Reshaping a nanobody against a Carboxydocella nucleotidyltransferase domain

The target is a polymerase beta nucleotidyltransferase domain-containing protein from Carboxydocella, or possibly one domain of it: MSKESIYSLEDIKNKLEPIFRKFGLKRAAVFGSYARKEASMSSDVDLLVLLDDTFELEKYLKFEAAVKRALKKNVDILEYRCINPVMRDDILKEAIEIYGNKRQENTPGNS

The starting binder is a nanobody: QVQLVESGGGLVQTGGSLRLSCAASGRTYYIYAMGWFRQAPGKEREFVSSIRWFDGSTFYANSVKGRFTISRDNAKNTVYLQMNSLKAEDTAVYYCAALRSRFFVFTDEESYAYWGQGTQVTVSS

Predicted complex (target, then binder):
């Protein structure tokens, strides 16, 4: 990959929201360089997710592939429940939520 | 990318001890668990031990339980394998590996996304 886009957080939100709905995510946030507004053209997108109980390996791999395809760049996925304790406070402090149950995207009951 | 570098291998007599280290670098927040596998001459690579990064839960193959202890230093992104009461059957190349998600089977080598180059452990009488 010789050239990569630098997305805004709104770009990331808009591109990934249909995928989050399709896979039934509860919450999602961006952290890392994109959340700090320090991303470069080579930066990966760092994504925090809250997955429901329907996820198993096959669904997870399909979700991961869909997210990477939508952004056309590498996306690293971390679950809220799996954050390394040494980094937890720092990651959660900078994380910016882009998807959640309290937010209605377009119409009630579709999110 | 996660890079793994093992160290601490060597030659030791039966009954002796060795301590292996594996330092992780790169995008280490995506490590779910770290593990050790070993491959003896003429045999398939086999699971030895693993430790879950966020809570420190440990798992051991039956053949090493009670003799080997896995531990971690999250601040240094390093795991250790303390090997005591070594036997000739422990002779192998020991590989450090990293698991990126809870959805993968931690005893299954195909589940591990990142691997070190290995360190030789030789147990002689």

Numbering is sequential along each chain, with no antibody scheme. The target's site combines hydrophobic patches, around Phe31 and around Leu57 and Tyr60, with the acidic Asp46, Asp76 and Glu79 and a loop carrying Cys82 and Asn84. The binder's CDR1 faces the Phe31 patch, CDR2 the loop, and CDR3 the Leu57 patch and Glu79.

Nothing here has been tested at the bench: all structures and effects on binding come from a model. Each candidate is made from and compared with the reference, the best design so far.

What does R100L+R102D do to the starting binder? It is predicted to impair binding severely. In the reference, these CDR3 arginines form salt bridges with target Glu64 and Glu79; the candidate has no reliable pose. Removing both positive charges and placing an acid near Glu79 probably clashes with this acidic surface.

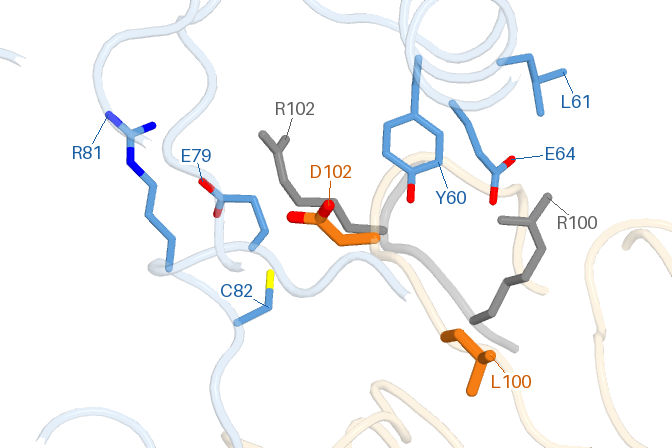
R100L+R102D near target Glu64, Glu79 and Arg81, with old side chains gray, new ones orange and target residues blue. In every panel, a dashed line is a polar contact in that particular model; the text goes by what most predictions agree on, which may be fewer bonds.

How does W53M fare? It comes out ahead in the prediction and becomes the reference. CDR2's Trp53 rests against target Asn84, whereas Met53 makes no lasting contact. The tryptophan is evidently dispensable, though the contacts do not explain the gain.

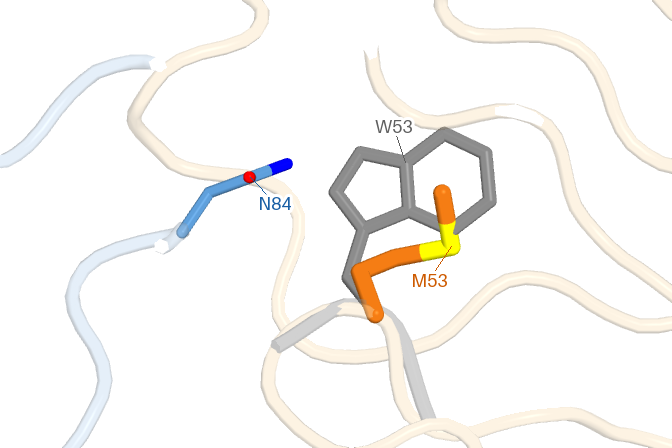
W53M beside target Asn84.

What about Y32E+F104G? This candidate falls far behind in the prediction. Binder Tyr32 lies against target Cys82 and binder Phe104 against target Leu57, and without them the model finds no dependable pose. Losing aromatic packing in both CDR1 and CDR3 is a plausible cause.

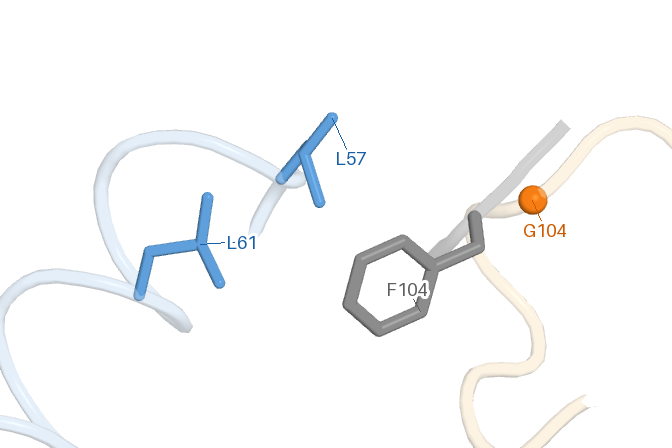
F104G near target Leu57 and Leu61.

What follows from Y30D? It is predicted to impair binding greatly. CDR1's Tyr30 packs against target Phe31, Asp76, Ile77 and Leu78 and hydrogen-bonds to Asp46. Aspartate gives all this up and brings a negative charge close to target Asp76, so lost packing and repulsion probably act together.

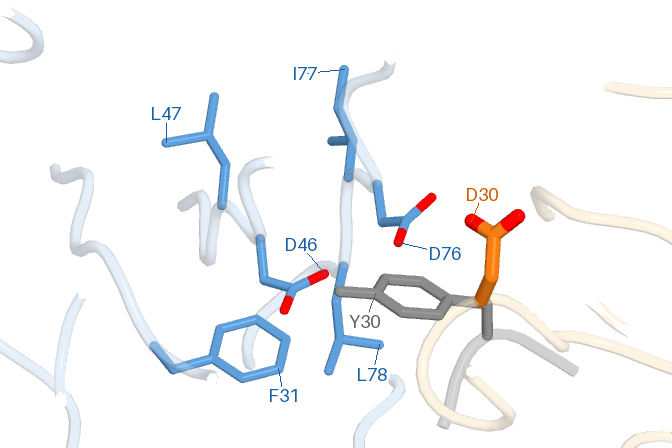
Y30D among target Phe31, Asp46, Asp76, Ile77 and Leu78.

How does R27L+Y29A+F104Y compare? Predicted binding is essentially unchanged, so the reference stays. Binder position 27 loses its salt bridges to target Asp44, Asp46 and Asp76. Position 29 keeps target Met87 but loses Phe31 and Ile91, while position 104 still meets target Leu57. Binder Arg100 switches from target Glu64 to Asp76, perhaps compensating for Arg27.

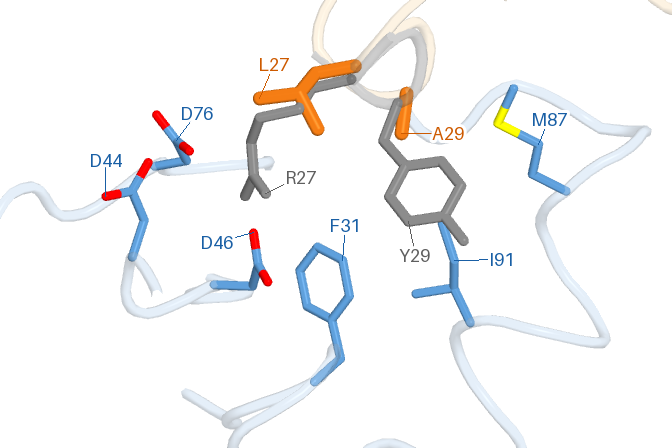
R27L+Y29A near target Phe31, Asp44, Asp46, Asp76, Met87 and Ile91.

What is the effect of Y32W+F103L? The prediction puts it far behind. Binder Trp32 preserves the contact with target Cys82, but at CDR3 position 103 leucine keeps only target Glu56, Leu57 and Tyr60, losing Leu51 and Phe55. Binder Asn74 also stops packing against target Asn84. The leucine may reach too little of its patch, or the tryptophan may be too bulky.

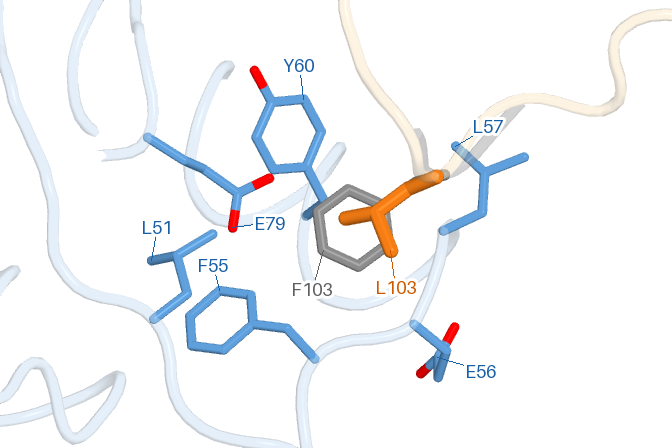
F103L with target Leu51, Phe55, Glu56, Leu57 and Tyr60.

Where does R27S+Y29F+M53T land? It comes out behind in the prediction. Binder Phe29 covers target Phe31, Met87 and Ile91 as tyrosine does, and binder Thr53 regains contact with target Asn84. Ser27, however, forfeits the arginine's salt bridges. That may contribute, although the Leu27 candidate loses them too and holds level.

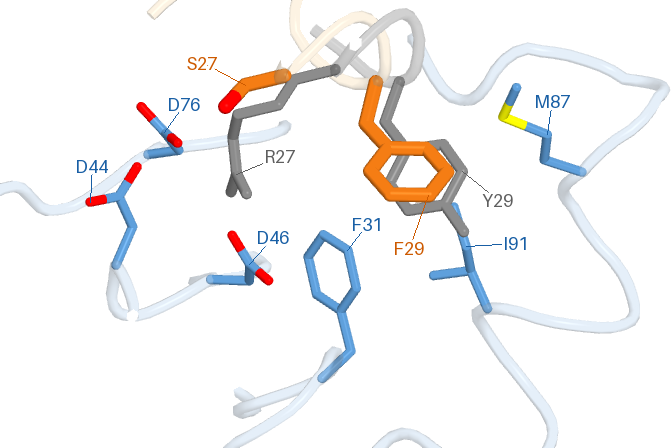
R27S+Y29F near target Phe31, Asp46, Asp76, Met87 and Ile91.

What does D108A do? It makes no appreciable difference to predicted binding and is not kept. Neither side chain at this CDR3 position holds a contact with the target, which fits the neutral result.

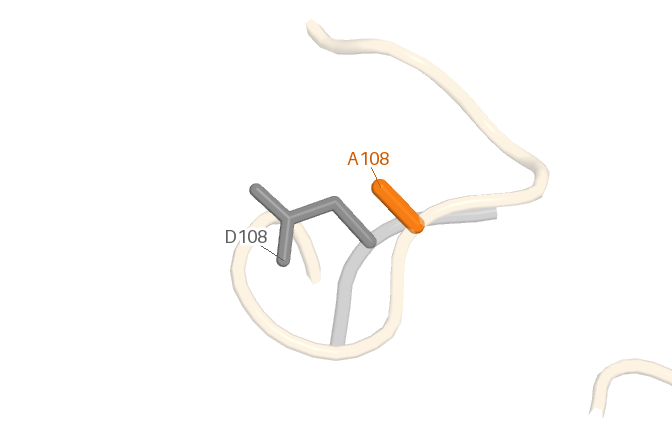
D108A, with no target residue close enough to draw.

And R102Y+F103Y? The pair is predicted to impair binding sharply. Binder Tyr103 retains the phenylalanine's packing and adds a hydrogen bond to target Glu79. Tyr102, though, only grazes target Glu79 and Cys82, where arginine supplies packing and a salt bridge to Glu79. The new hydrogen bond may be a poor exchange for that charge pair.

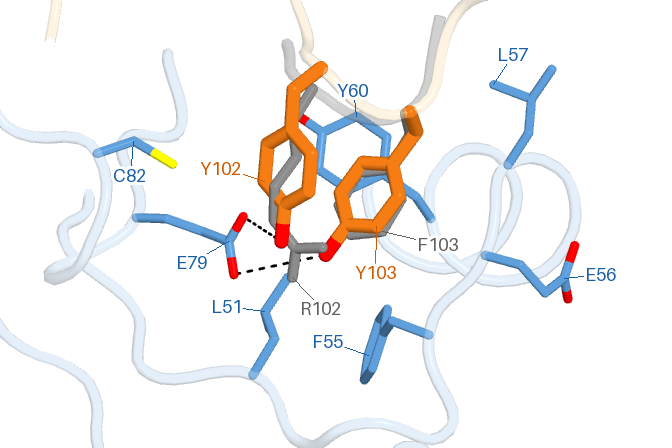
R102Y+F103Y with target Phe55, Leu57, Tyr60, Glu79 and Cys82.

What comes of Y29E+F103M+E109P? It is predicted to improve binding, and all three substitutions enter the reference. Binder Glu29 only brushes the hydrophobic patch that tyrosine covers. Met103 keeps target Phe55, Glu56, Leu57 and Tyr60 but loses Leu51, and position 109 has no stable contact before or after. Binder Arg27 also loses its bridges to target Asp44 and Asp76. These losses do not explain the gain, and no single substitution can be credited.

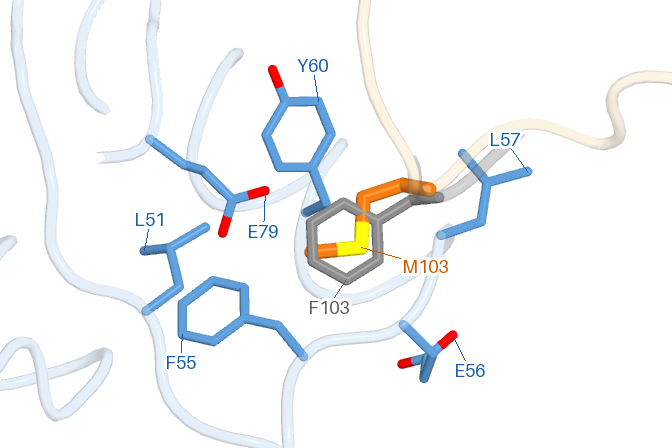
F103M with target Leu51, Phe55, Glu56, Leu57 and Tyr60.

How does T28V+F54W+F104L perform? It finishes behind in the prediction. Binder Val28 settles onto target Met87, which threonine hardly reaches, and Trp54 keeps target Cys82. Leu104 holds target Leu57 but loses Leu61. Elsewhere, binder Asn74 loses its hydrogen bond to target Asn84, and binder Ser101 leaves target Tyr60. These scattered losses may outweigh the added packing.

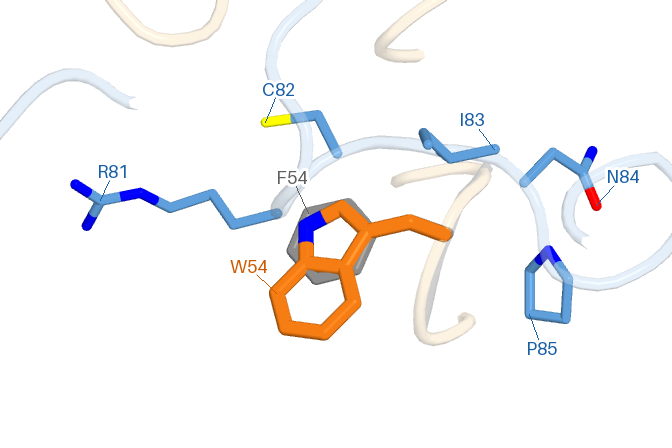
F54W beside target Arg81, Cys82, Asn84 and Pro85.

What happens with F104Y+V105R? This candidate comes out ahead in the prediction and is the new reference. Binder Tyr104 keeps target Leu57 while losing Leu61, and neither residue at 105 touches the target consistently. Binder Arg100 trades target Glu64 for Asp76, but that switch also occurs in level and losing candidates. Extra positive charge may suit the acidic site, though the contacts offer no clear explanation.

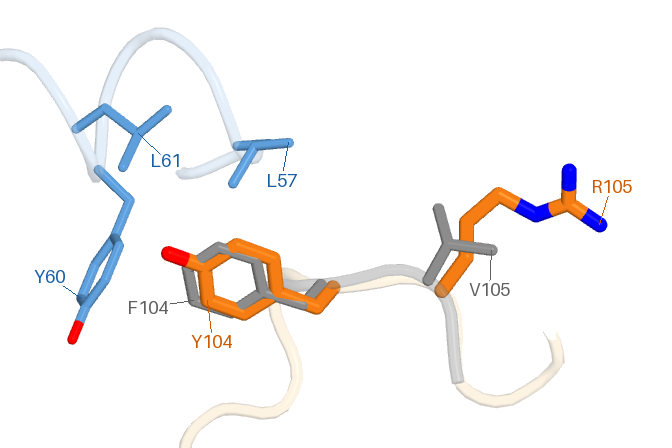
F104Y+V105R near target Leu57, Tyr60 and Leu61.

What does F54M change? The prediction is about level, and Phe54 stays. Methionine keeps this CDR2 position against target Cys82 and adds Arg81, while binder Arg102 also reaches Cys82. A flexible hydrophobic chain apparently serves as well as a ring here.

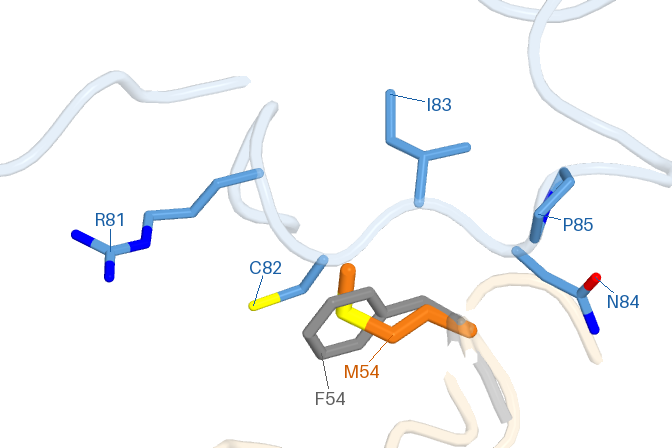
F54M beside target Arg81 and Cys82.

How about T28S+M103Y+Y104D? It is predicted to impair binding heavily. Binder position 28 still barely reaches target Met87, and Tyr103 keeps methionine's contacts while adding a hydrogen bond to the backbone of target Phe55. But Asp104 lets go of target Leu57, and binder Ser101 loses target Tyr60. An acid facing leucine is a likely liability, although Tyr103 is not cleared.

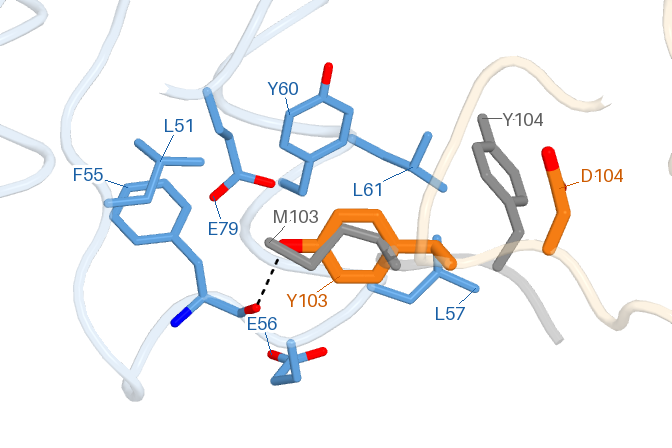
M103Y+Y104D with target Phe55, Leu57, Tyr60 and Leu61.

What is the result of Y104P? It ends far behind in the prediction. Proline still touches target Leu57, but binder Met103 loses target Phe55, and binder Asn74 loses target Val86. Proline restricts the backbone, so it may bend CDR3 and displace its neighbor.

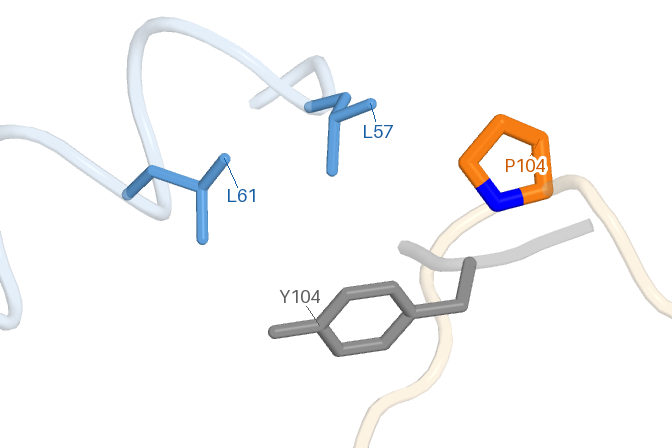
Y104P near target Leu57 and Leu61.

Where does R27S+R102V stand? Predicted binding is greatly impaired, and no trustworthy pose emerges. The substitutions remove the arginines that bridge to target Asp46 and Glu79. Binder Arg102 is the stronger suspect, since every candidate replacing it does very poorly, though it is never changed alone.

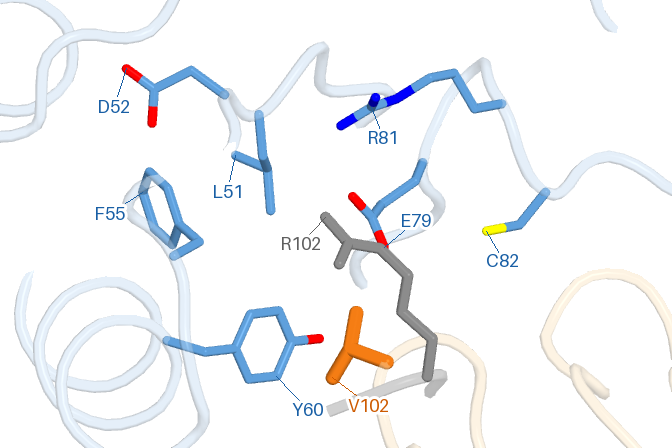
R102V, laid onto the earlier design's pose, near target Tyr60, Glu79 and Arg81.

What does Y30F+M103R bring? It roughly ties with the reference in the prediction and is not adopted. Binder Phe30 loses the hydrogen bond to target Asp46 but preserves the packing, suggesting that the ring matters more than the hydroxyl. Arg103 keeps target Phe55 and Tyr60, drops Glu56 and Leu57, and hydrogen-bonds to the backbone of Asp52 and Phe55. It also takes over the salt bridge to target Glu79 from binder Arg102, so that acid still has a partner.

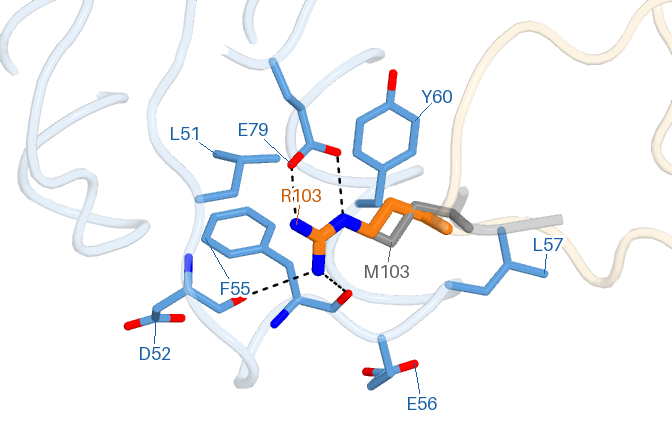
M103R with target Asp52, Phe55, Tyr60 and Glu79.

How does T28W+Y30K+S101E turn out? It trails far behind in the prediction, with no convincing pose. The candidate adds bulk near target Met87, removes the ring against target Phe31, and puts an acid where serine meets target Tyr60. Losing binder Tyr30 may be enough, given the Y30D result, but the effects cannot be separated.

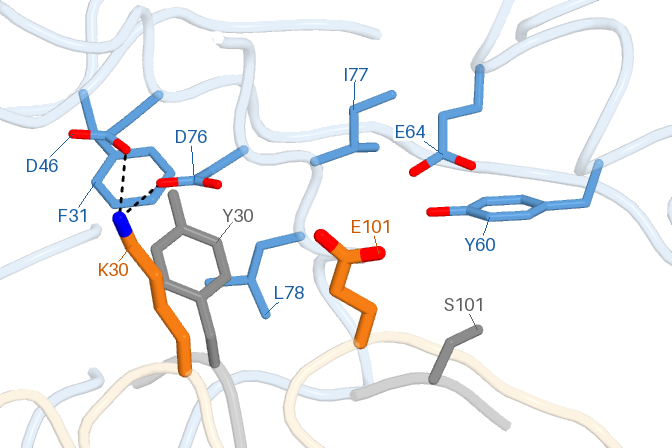
Y30K+S101E near target Phe31, Asp46, Tyr60, Glu64 and Asp76.

What is the outcome of E29L+Y32F? It is predicted to impair binding. Binder Leu29 packs against target Phe31, Leu78, Met87 and Ile91, which glutamate only skims, and Phe32 keeps target Cys82. Binder Arg27 regains target Asp76, while binder Asn74 loses target Val86. The contacts do not account for the decline, though the missing Tyr32 hydroxyl could matter.

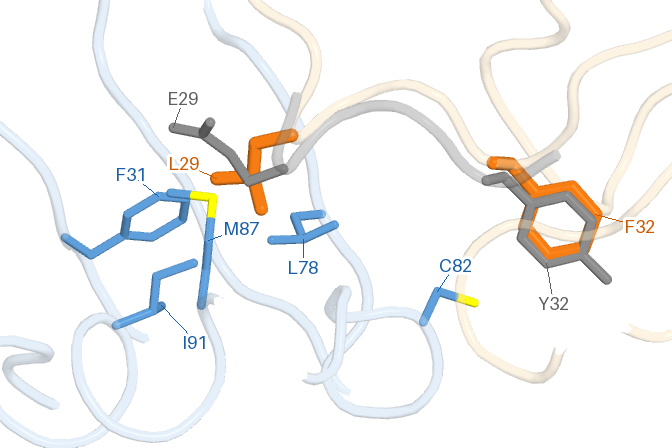
E29L+Y32F with target Phe31, Leu78, Cys82, Met87 and Ile91.

The best design carries Y29E+W53M+F103M+F104Y+V105R+E109P. It has a confidently modelled interface and comes out far ahead of the start in the prediction: QVQLVESGGGLVQTGGSLRLSCAASGRTEYIYAMGWFRQAPGKEREFVSSIRMFDGSTFYANSVKGRFTISRDNAKNTVYLQMNSLKAEDTAVYYCAALRSRMYRFTDPESYAYWGQGTQVTVSS

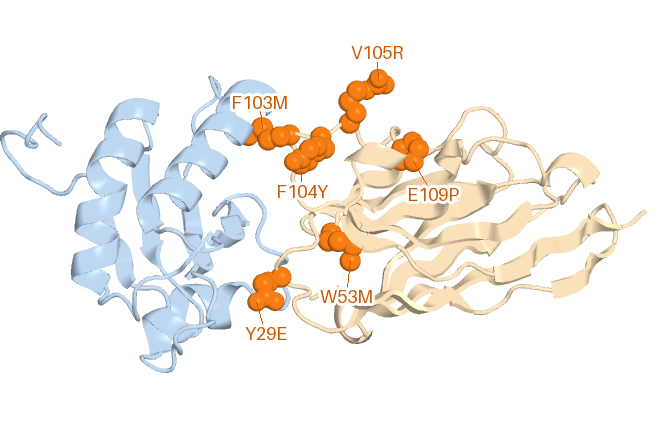
The final complex, with the target pale blue, the binder pale orange and side chains that differ from the start as orange spheres.

For this target, the predictions favor an aromatic ring at binder position 30, against target Phe31 and Leu78, and positive partners for the target's acids. Arg102 at target Glu79 appears especially important, while binder Arg100 and the more expendable Arg27 serve target Asp76 and Asp46. On the target's Phe55, Leu57 and Tyr60 patch, they favor a long, flexible side chain such as methionine at binder position 103, followed by an aromatic at 104. Binder Tyr32 and either phenylalanine or methionine at 54 cover target Cys82, and framework Asn74 hydrogen-bonds to target Asn84.

The predictions disfavor aspartate at binder position 30, proline at 104 and, by comparison with methionine, tryptophan at 53. Less certainly, because these changes come in combinations, they disfavor replacing Arg102 or Tyr32, lysine at 30, leucine or tyrosine at 103, and glycine or aspartate at 104. Extra packing at binder positions 29 and 53 shows no predicted benefit, so more contact is not in itself a sign of a better design.